Interviewer: The target is a RapZ C-terminal domain-containing protein from an Actinomycetota bacterium, possibly just one domain of it.

Its sequence is: MDIAENLMSKDEKSNLFQINIVSFGYKYGIPHESLDIVMDVRFLPNPYYIDILKDLDGHHQDIINFVMSYEETKKFLRMFEKMLDFLIPNYIEEGKSYLGIGIGCTGGRHRSVVIAEILWDYLKLKGYSVKLSHKDIEKTE

The starting nanobody, numbered sequentially along its chain, is: EVQLVESGGGLVQAGGSLRLSCVASGIITDKNLMAWYRQPPGNERDWVATIANKMTYYADSVKGRFTVSRDNAKNTLYLQMNSLEPEDTATYYCWDEKRQIWGQGTLVTVSS

The predicted pose of the binder on its target:
């Protein structure tokens, strides 16, 4: 007879589940945090090489507009969100209590920040407990 | 290995126009971020214009006078330069972000 775990609701299991999203720059190394999934978004063009954009960061609307203008960005997000829609319920059912997601670009200030913010909003809207940090956003070198 | 070759530079009087070309020996697409830079005599290389996807960006000093465009079928990036001023005198370089490569440059001299 299944007792405690088989009687636990899906909502009770998901309340024990914590997602952390970390944006980072590969030039500063992969974060020390426990990351289960790392996505390299350097395949997107780097706005650093546009002088009027390079000193902005991924919270600025001009950077968001640049990154989101590429169909590849939209396709990546759609596919990755669908992958997470599949993975996260299965991880919760397995009994996992934590999921670390790293999003990396070269400097960790533009592309990775934009994408991490969008992913954070998506997972919050899905009802998960989600924390977001931008490891390298303040680094200018 | 892909190379970029600029052409179309020369001597022109102030107020005149030139069109620069940058031919890539490999395939370029709308997904490439490509740019024009210029190096005035005795100075550092300055950003001029970028084309990325369907978006274009210009330095304030050239906005309204210069137009960047490309013809992907010809693997060619263009810079149309109108209303040229003596301050536009420089060697102009083409740059491809994805490949991190520069052309060898084409000299533009604008006489007053």
């Amino acid at each position: 007879m299944d007792i405690a775990e088989n009687l636990m609701s899906k909502d009770e299991k998901s309340n024990l589940f914590q997602i952390n999203i970390v944006s980072f720059g590969y030039k500063y190394g992969i974060p020390h945090e426990s990351l289960d999934i790392v996505m390299d978004v350097r395949f997107l063009p780097n706005p650093y090489y546009i002088d009027i954009l390079k000193d902005l960061d991924g919270h600025h609307q001009d950077i968001i507009n640049f990154v989101m203008s590429y169909e590849e960005t939209k396709k990546f997000l759609r596919m990755f969100e669908k992958m997470l829609d599949f993975l996260i319920p299965n991880y919760i059912e397995e009994g996992k209590s934590y999921l670390g997601i790293g999003i990396g670009c070269t400097g960790g200030r533009h592309r990775s920040v934009v994408i991490a913010e969008i992913l954070w909003d998506y997972l919050k809207l899905k009802g998960y407990s989600v924390k977001l940090s931008h490891k390298d956003i303040e680094k200018t070198e | 290995e892909v190379q970029l070759v600029e052409s179309g530079g020369g001597l022109v009087q102030a107020g005149g126009s030139l069109r620069l070309s940058c031919v890539a020996s490999g395939i370029i697409t709308d997904k490439n971020l490509m740019a024009w830079y210029r190096q005035p005599p005795g100075n550092e290389r300055d950003w001029v214009a970028t084309i990325a996807n369907k978006m274009t960006y210009y330095a304030d000093s050239v906005k309204g006078r210069f137009t960047v465009s490309r013809d992907n079928a010809k693997n060619t990036l263009y810079l149309q330069m109108n209303s040229l001023e003596p301050e536009d005198t420089a060697t102009y370089y083409c740059w491809d972000e994805k490949r991190q490569i520069w052309g060898q440059g084409t000299l533009v001299t604008v006489s007053s």

Where does it sit on the target?

Designer: On a patch of helix and loop. The target's helices supply D51, I52, L53, F66, S69 and E72, and its loops supply P45, N46, Y49, I50 and Y70. The structures and binding changes discussed here all come from computation, not measurement.

Interviewer: With the starting nanobody as the baseline, what does L to V at position 33 do to complex formation?

Designer: It is predicted to be strongly disfavoured. The binder's L33, in CDR1, rests against the target's P45, I50 and F66, while the valine design finds no reliable pose. Valine is shorter and branches near the backbone, so it probably cannot fill that hydrophobic space.

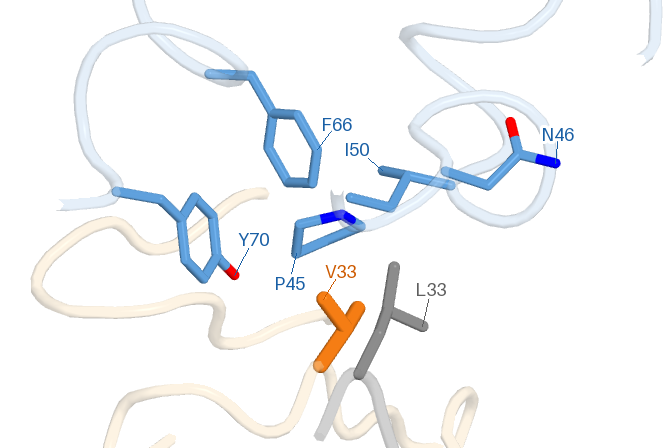
L to V at binder position 33, with the old side chain gray, the new one orange, and the target's P45, I50 and F66 among the residues in blue. These views use one predicted model apiece and draw its polar contacts as dashes; some don't hold up in repeat predictions, and the text doesn't count them.

Interviewer: Is binding increased, decreased or unchanged by E to R at position 97?

Designer: Sharply decreased, by prediction. E97 in the binder's CDR3 hydrogen-bonds to the backbone of the target's N46 and lies against Y49. With arginine, the nanobody cannot be placed with confidence. A long, positive hydrogen-bond donor is likely a poor stand-in for a carboxylate acceptor.

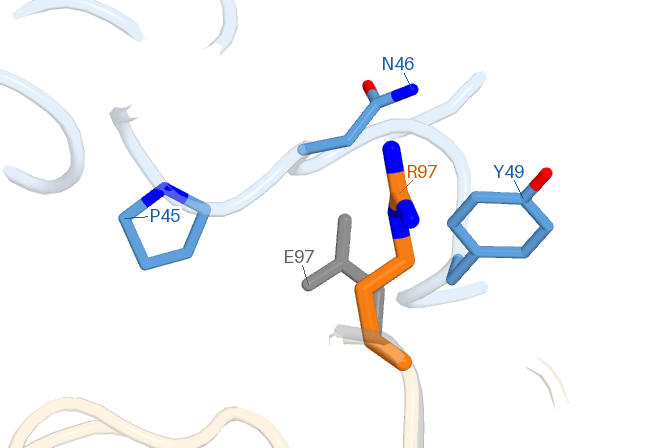
E to R at binder position 97, laid onto the baseline's pose beside the target's P45, N46 and Y49.

Interviewer: Does E to D at position 97 weaken binding?

Designer: No, predicted binding looks about the same. Aspartate keeps both the bond to the target's N46 and the contact with Y49, suggesting that the carboxylate matters more than its reach. Elsewhere, the binder's W47 and T50 gain hydrogen bonds to the target's Y49 backbone and its M55 meets S69, while its Y57 leaves the target's I52 and L53. Those shifts may cancel out. The baseline keeps glutamate.

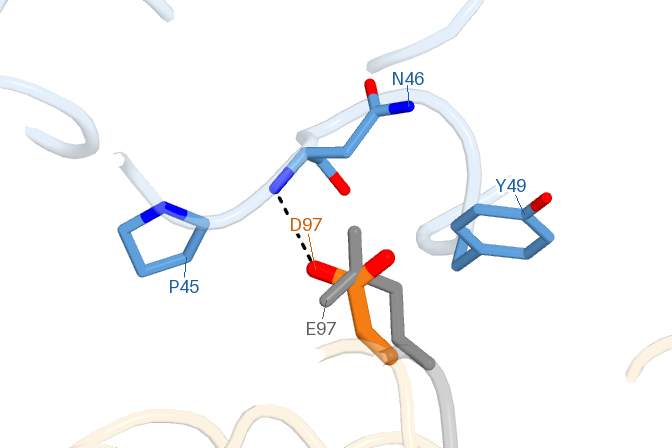
E to D at binder position 97, with the target's P45, N46 and Y49.

Interviewer: Give me a call on K to R at position 31: keep, cut or indifferent?

Designer: Indifferent; computed binding is essentially flat. The binder's K31, in CDR1, leans on the target's E72 and forms a salt bridge with it. Arginine does the same, so either positive side chain seems to serve. Lysine stays.

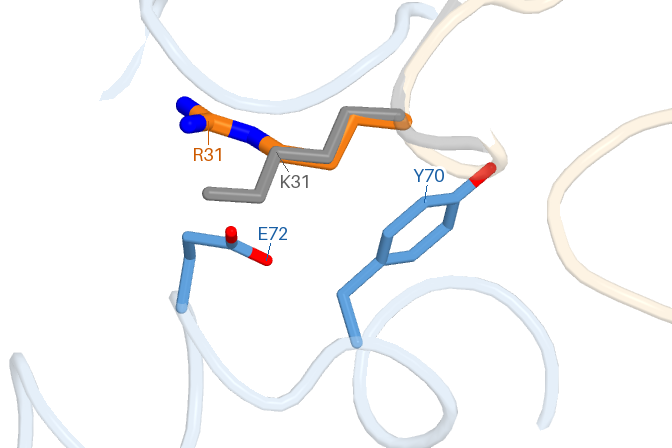
K to R at binder position 31, near the target's Y70 and E72.

Interviewer: Can the design with T to I at position 50 out-bind the baseline?

Designer: No, it is predicted to fall far short. The binder's T50, in CDR2, touches the target's I50, and the mutation leaves no credible pose. A hydrophobic partner might seem ideal for the target's isoleucine, but the change adds bulk and removes a hydroxyl, and either could be the trouble.

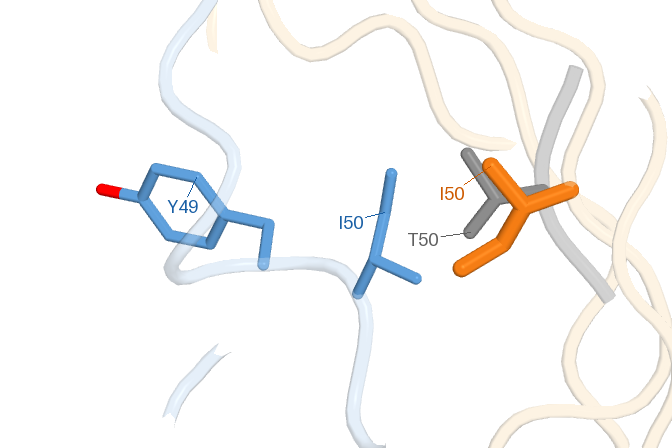
T to I at binder position 50, next to the target's Y49 and I50.

Interviewer: Is N to L at position 53 a gain, a loss or neutral?

Designer: A predicted gain, and this design becomes the baseline. The binder's N53, in CDR2, hydrogen-bonds to the backbone of the target's S69, and it touches Y70 and bonds to it through its own backbone. Leucine gives up those bonds and nestles against both residues. The binder's K31 also gains a backbone hydrogen bond to Y70, and its M55 reaches S69. Nonpolar contact beside the tyrosine ring, with these adjustments, apparently outweighs the lost bonds.

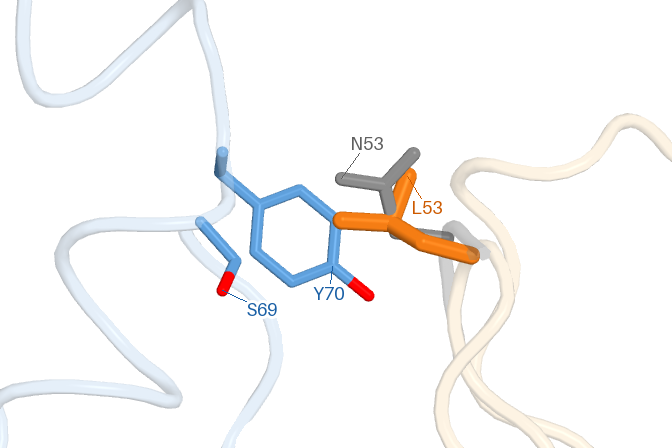
N to L at binder position 53, with the target's S69 and Y70.

Interviewer: How does Y to L at position 57 affect complex formation?

Designer: It is expected to be heavily disfavoured. Y57 in the binder's CDR2 spans the target's I50, I52, L53 and F66, and without it no convincing pose emerges. Leucine is hydrophobic too, but presumably cannot cover that surface as a broad ring does.

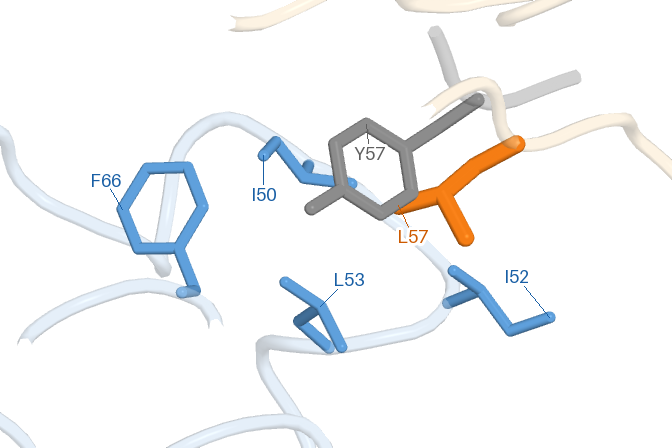
Y to L at binder position 57, facing the target's I50, I52, L53 and F66.

Interviewer: How would you classify binding with T to L at position 50?

Designer: Greatly decreased in the prediction. Threonine's contact with the target's I50 gives way to an uncertain placement of the whole nanobody. Leucine branches differently from isoleucine yet fares similarly, which points to what they share: more bulk and no hydroxyl.

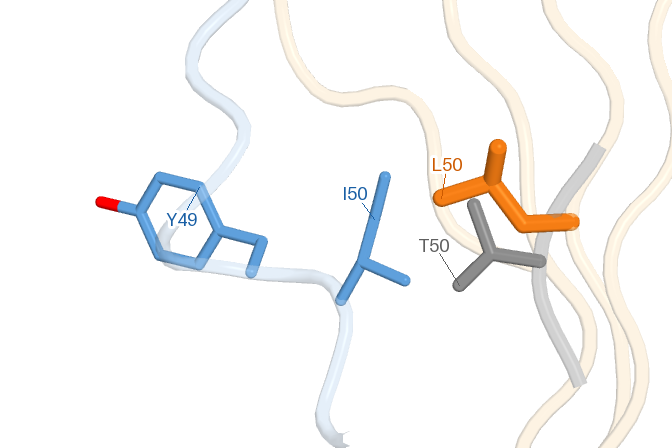
T to L at binder position 50, beside the target's Y49 and I50.

Interviewer: Now that the baseline carries leucine at 53, does E to R at position 97 weaken binding?

Designer: Yes, the predicted drop is again large. The binder's glutamate still holds the target's N46 backbone and Y49, and arginine again yields no dependable pose. The improvement in CDR2 does not seem to relieve the preference for an acidic residue here.

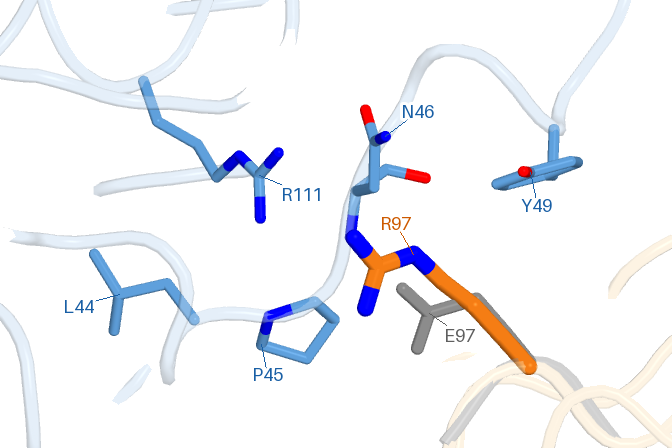
E to R at binder position 97, laid onto the baseline's pose near the target's P45, N46, Y49 and R111.

Interviewer: And your call on T to I at position 50 in this baseline?

Designer: Cut; modelled binding is much worse. As before, threonine sits against the target's I50, and the isoleucine design has no trustworthy pose. The same result in both backgrounds suggests a local need for a small or polar side chain.

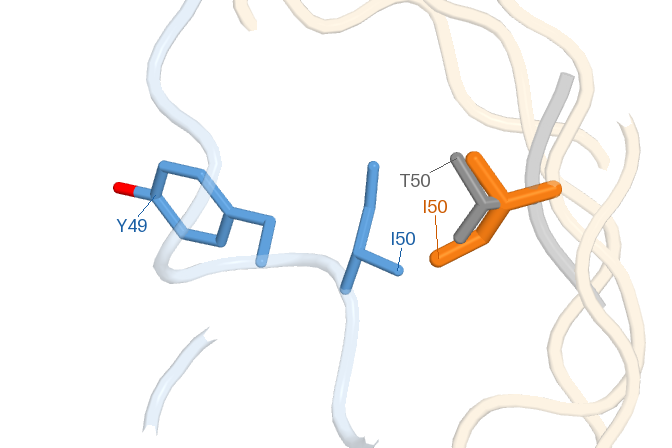
T to I at binder position 50, shown with the target's Y49 and I50.

Interviewer: Can M to D at position 55 beat the baseline?

Designer: No, its predicted binding falls short. The binder's M55, in CDR2, lies across the target's F66 and S69, whereas aspartate makes no lasting contact. A short, charged group is probably ill suited to a phenyl ring. The binder's K31 also loses its bond to the target's Y70, and its Y57 slips off the target's I52 and L53. The binder's T50 gains a bond to the Y49 backbone and its E97 a contact with N46, apparently without making up the difference.

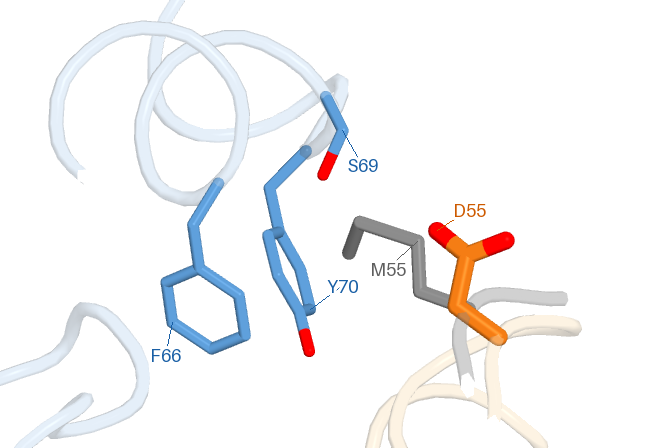
M to D at binder position 55, with the target's F66, S69 and Y70.

Interviewer: What label goes on W to L at position 95: gain, loss or neutral?

Designer: A large predicted loss. W95 in the binder's CDR3 presses against the target's Y49, and the leucine design fails to settle into a clear pose. The tyrosine may need a flat aromatic partner, which leucine cannot provide.

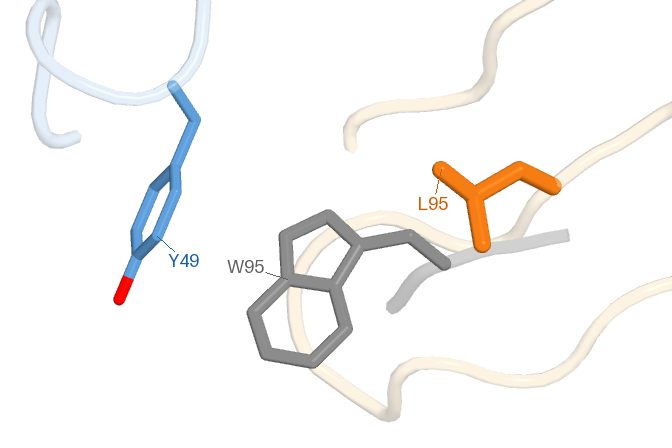
W to L at binder position 95, next to the target's Y49.

Interviewer: What is the outlook for complex formation with M to P at position 55?

Designer: Strongly disfavoured, according to the prediction. Methionine reaches the target's F66 and S69, but proline leaves the binding position unresolved. Like aspartate, it lacks that long nonpolar side chain. It also restricts the backbone and may distort CDR2, which could explain the heavier penalty.

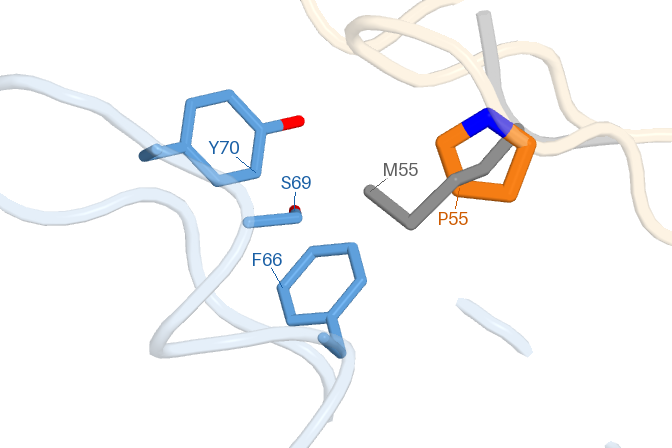
M to P at binder position 55, near the target's F66, S69 and Y70.

Interviewer: Does W to F at position 95 increase binding, decrease it or leave it unchanged?

Designer: It increases predicted binding, and this design becomes the baseline. Phenylalanine keeps tryptophan's contact with the target's Y49. Meanwhile, the binder's framework W47 and its T50 gain hydrogen bonds to the Y49 backbone, and its E97 settles against N46. Given leucine's result, my inference is that the position favours an aromatic ring, and that a smaller one lets its neighbours draw closer.

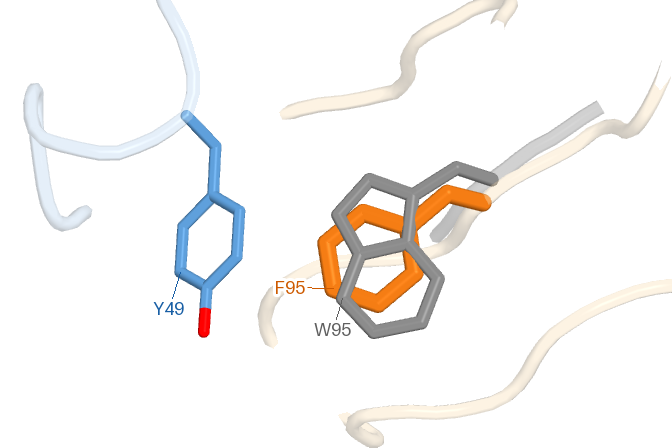
W to F at binder position 95, beside the target's Y49.

Interviewer: Does L to N at position 53 weaken binding?

Designer: Yes, it is predicted to, so leucine stays. In place of leucine's packing against the target's S69 and Y70, asparagine restores its hydrogen bonds to both and still touches Y70. However, the binder's K31 loses its bond to Y70, and its W47 loses its bond to the Y49 backbone. Leucine thus appears preferable with either aromatic residue at 95.

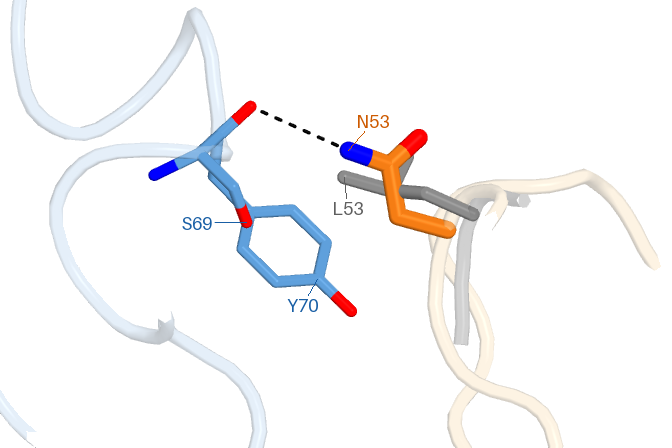
L to N at binder position 53, alongside the target's S69 and Y70.

Interviewer: Which design comes out best overall?

Designer: The one carrying N to L at position 53 and W to F at position 95. It is predicted to bind far better than the starting nanobody, though confidence in its interface is only moderate.

Its sequence is: EVQLVESGGGLVQAGGSLRLSCVASGIITDKNLMAWYRQPPGNERDWVATIALKMTYYADSVKGRFTVSRDNAKNTLYLQMNSLEPEDTATYYCFDEKRQIWGQGTLVTVSS

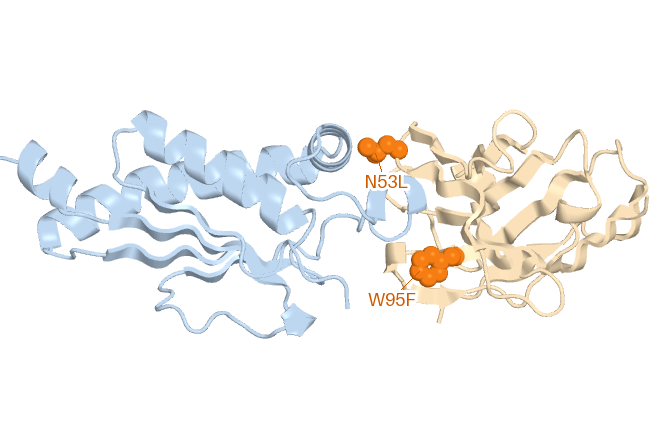
The whole final complex, with the target pale blue, the binder pale orange, and the side chains that differ from the start as orange spheres.

Interviewer: So what does this target want from a binder?

Designer: The predictions favour good coverage of its hydrophobic patch. That means leucine at binder position 33 against the target's P45 and I50, a broad tyrosine at 57 over the target's I50, I52, L53 and F66, and methionine at 55 against F66 and S69. Leucine at binder position 53 suits the target's S69 and Y70 better than asparagine does.

Around the target's Y49, they favour an aromatic ring at binder position 95, preferably phenylalanine, and a small threonine at 50, which joins the binder's W47 in bonding to the Y49 backbone. An acidic residue at 97 suits the target's N46 backbone, and lysine or arginine at 31 pairs with its E72.

They argue against valine at binder position 33, larger aliphatic residues at 50, aspartate or proline at 55, leucine in place of the rings at 57 and 95, and arginine at 97.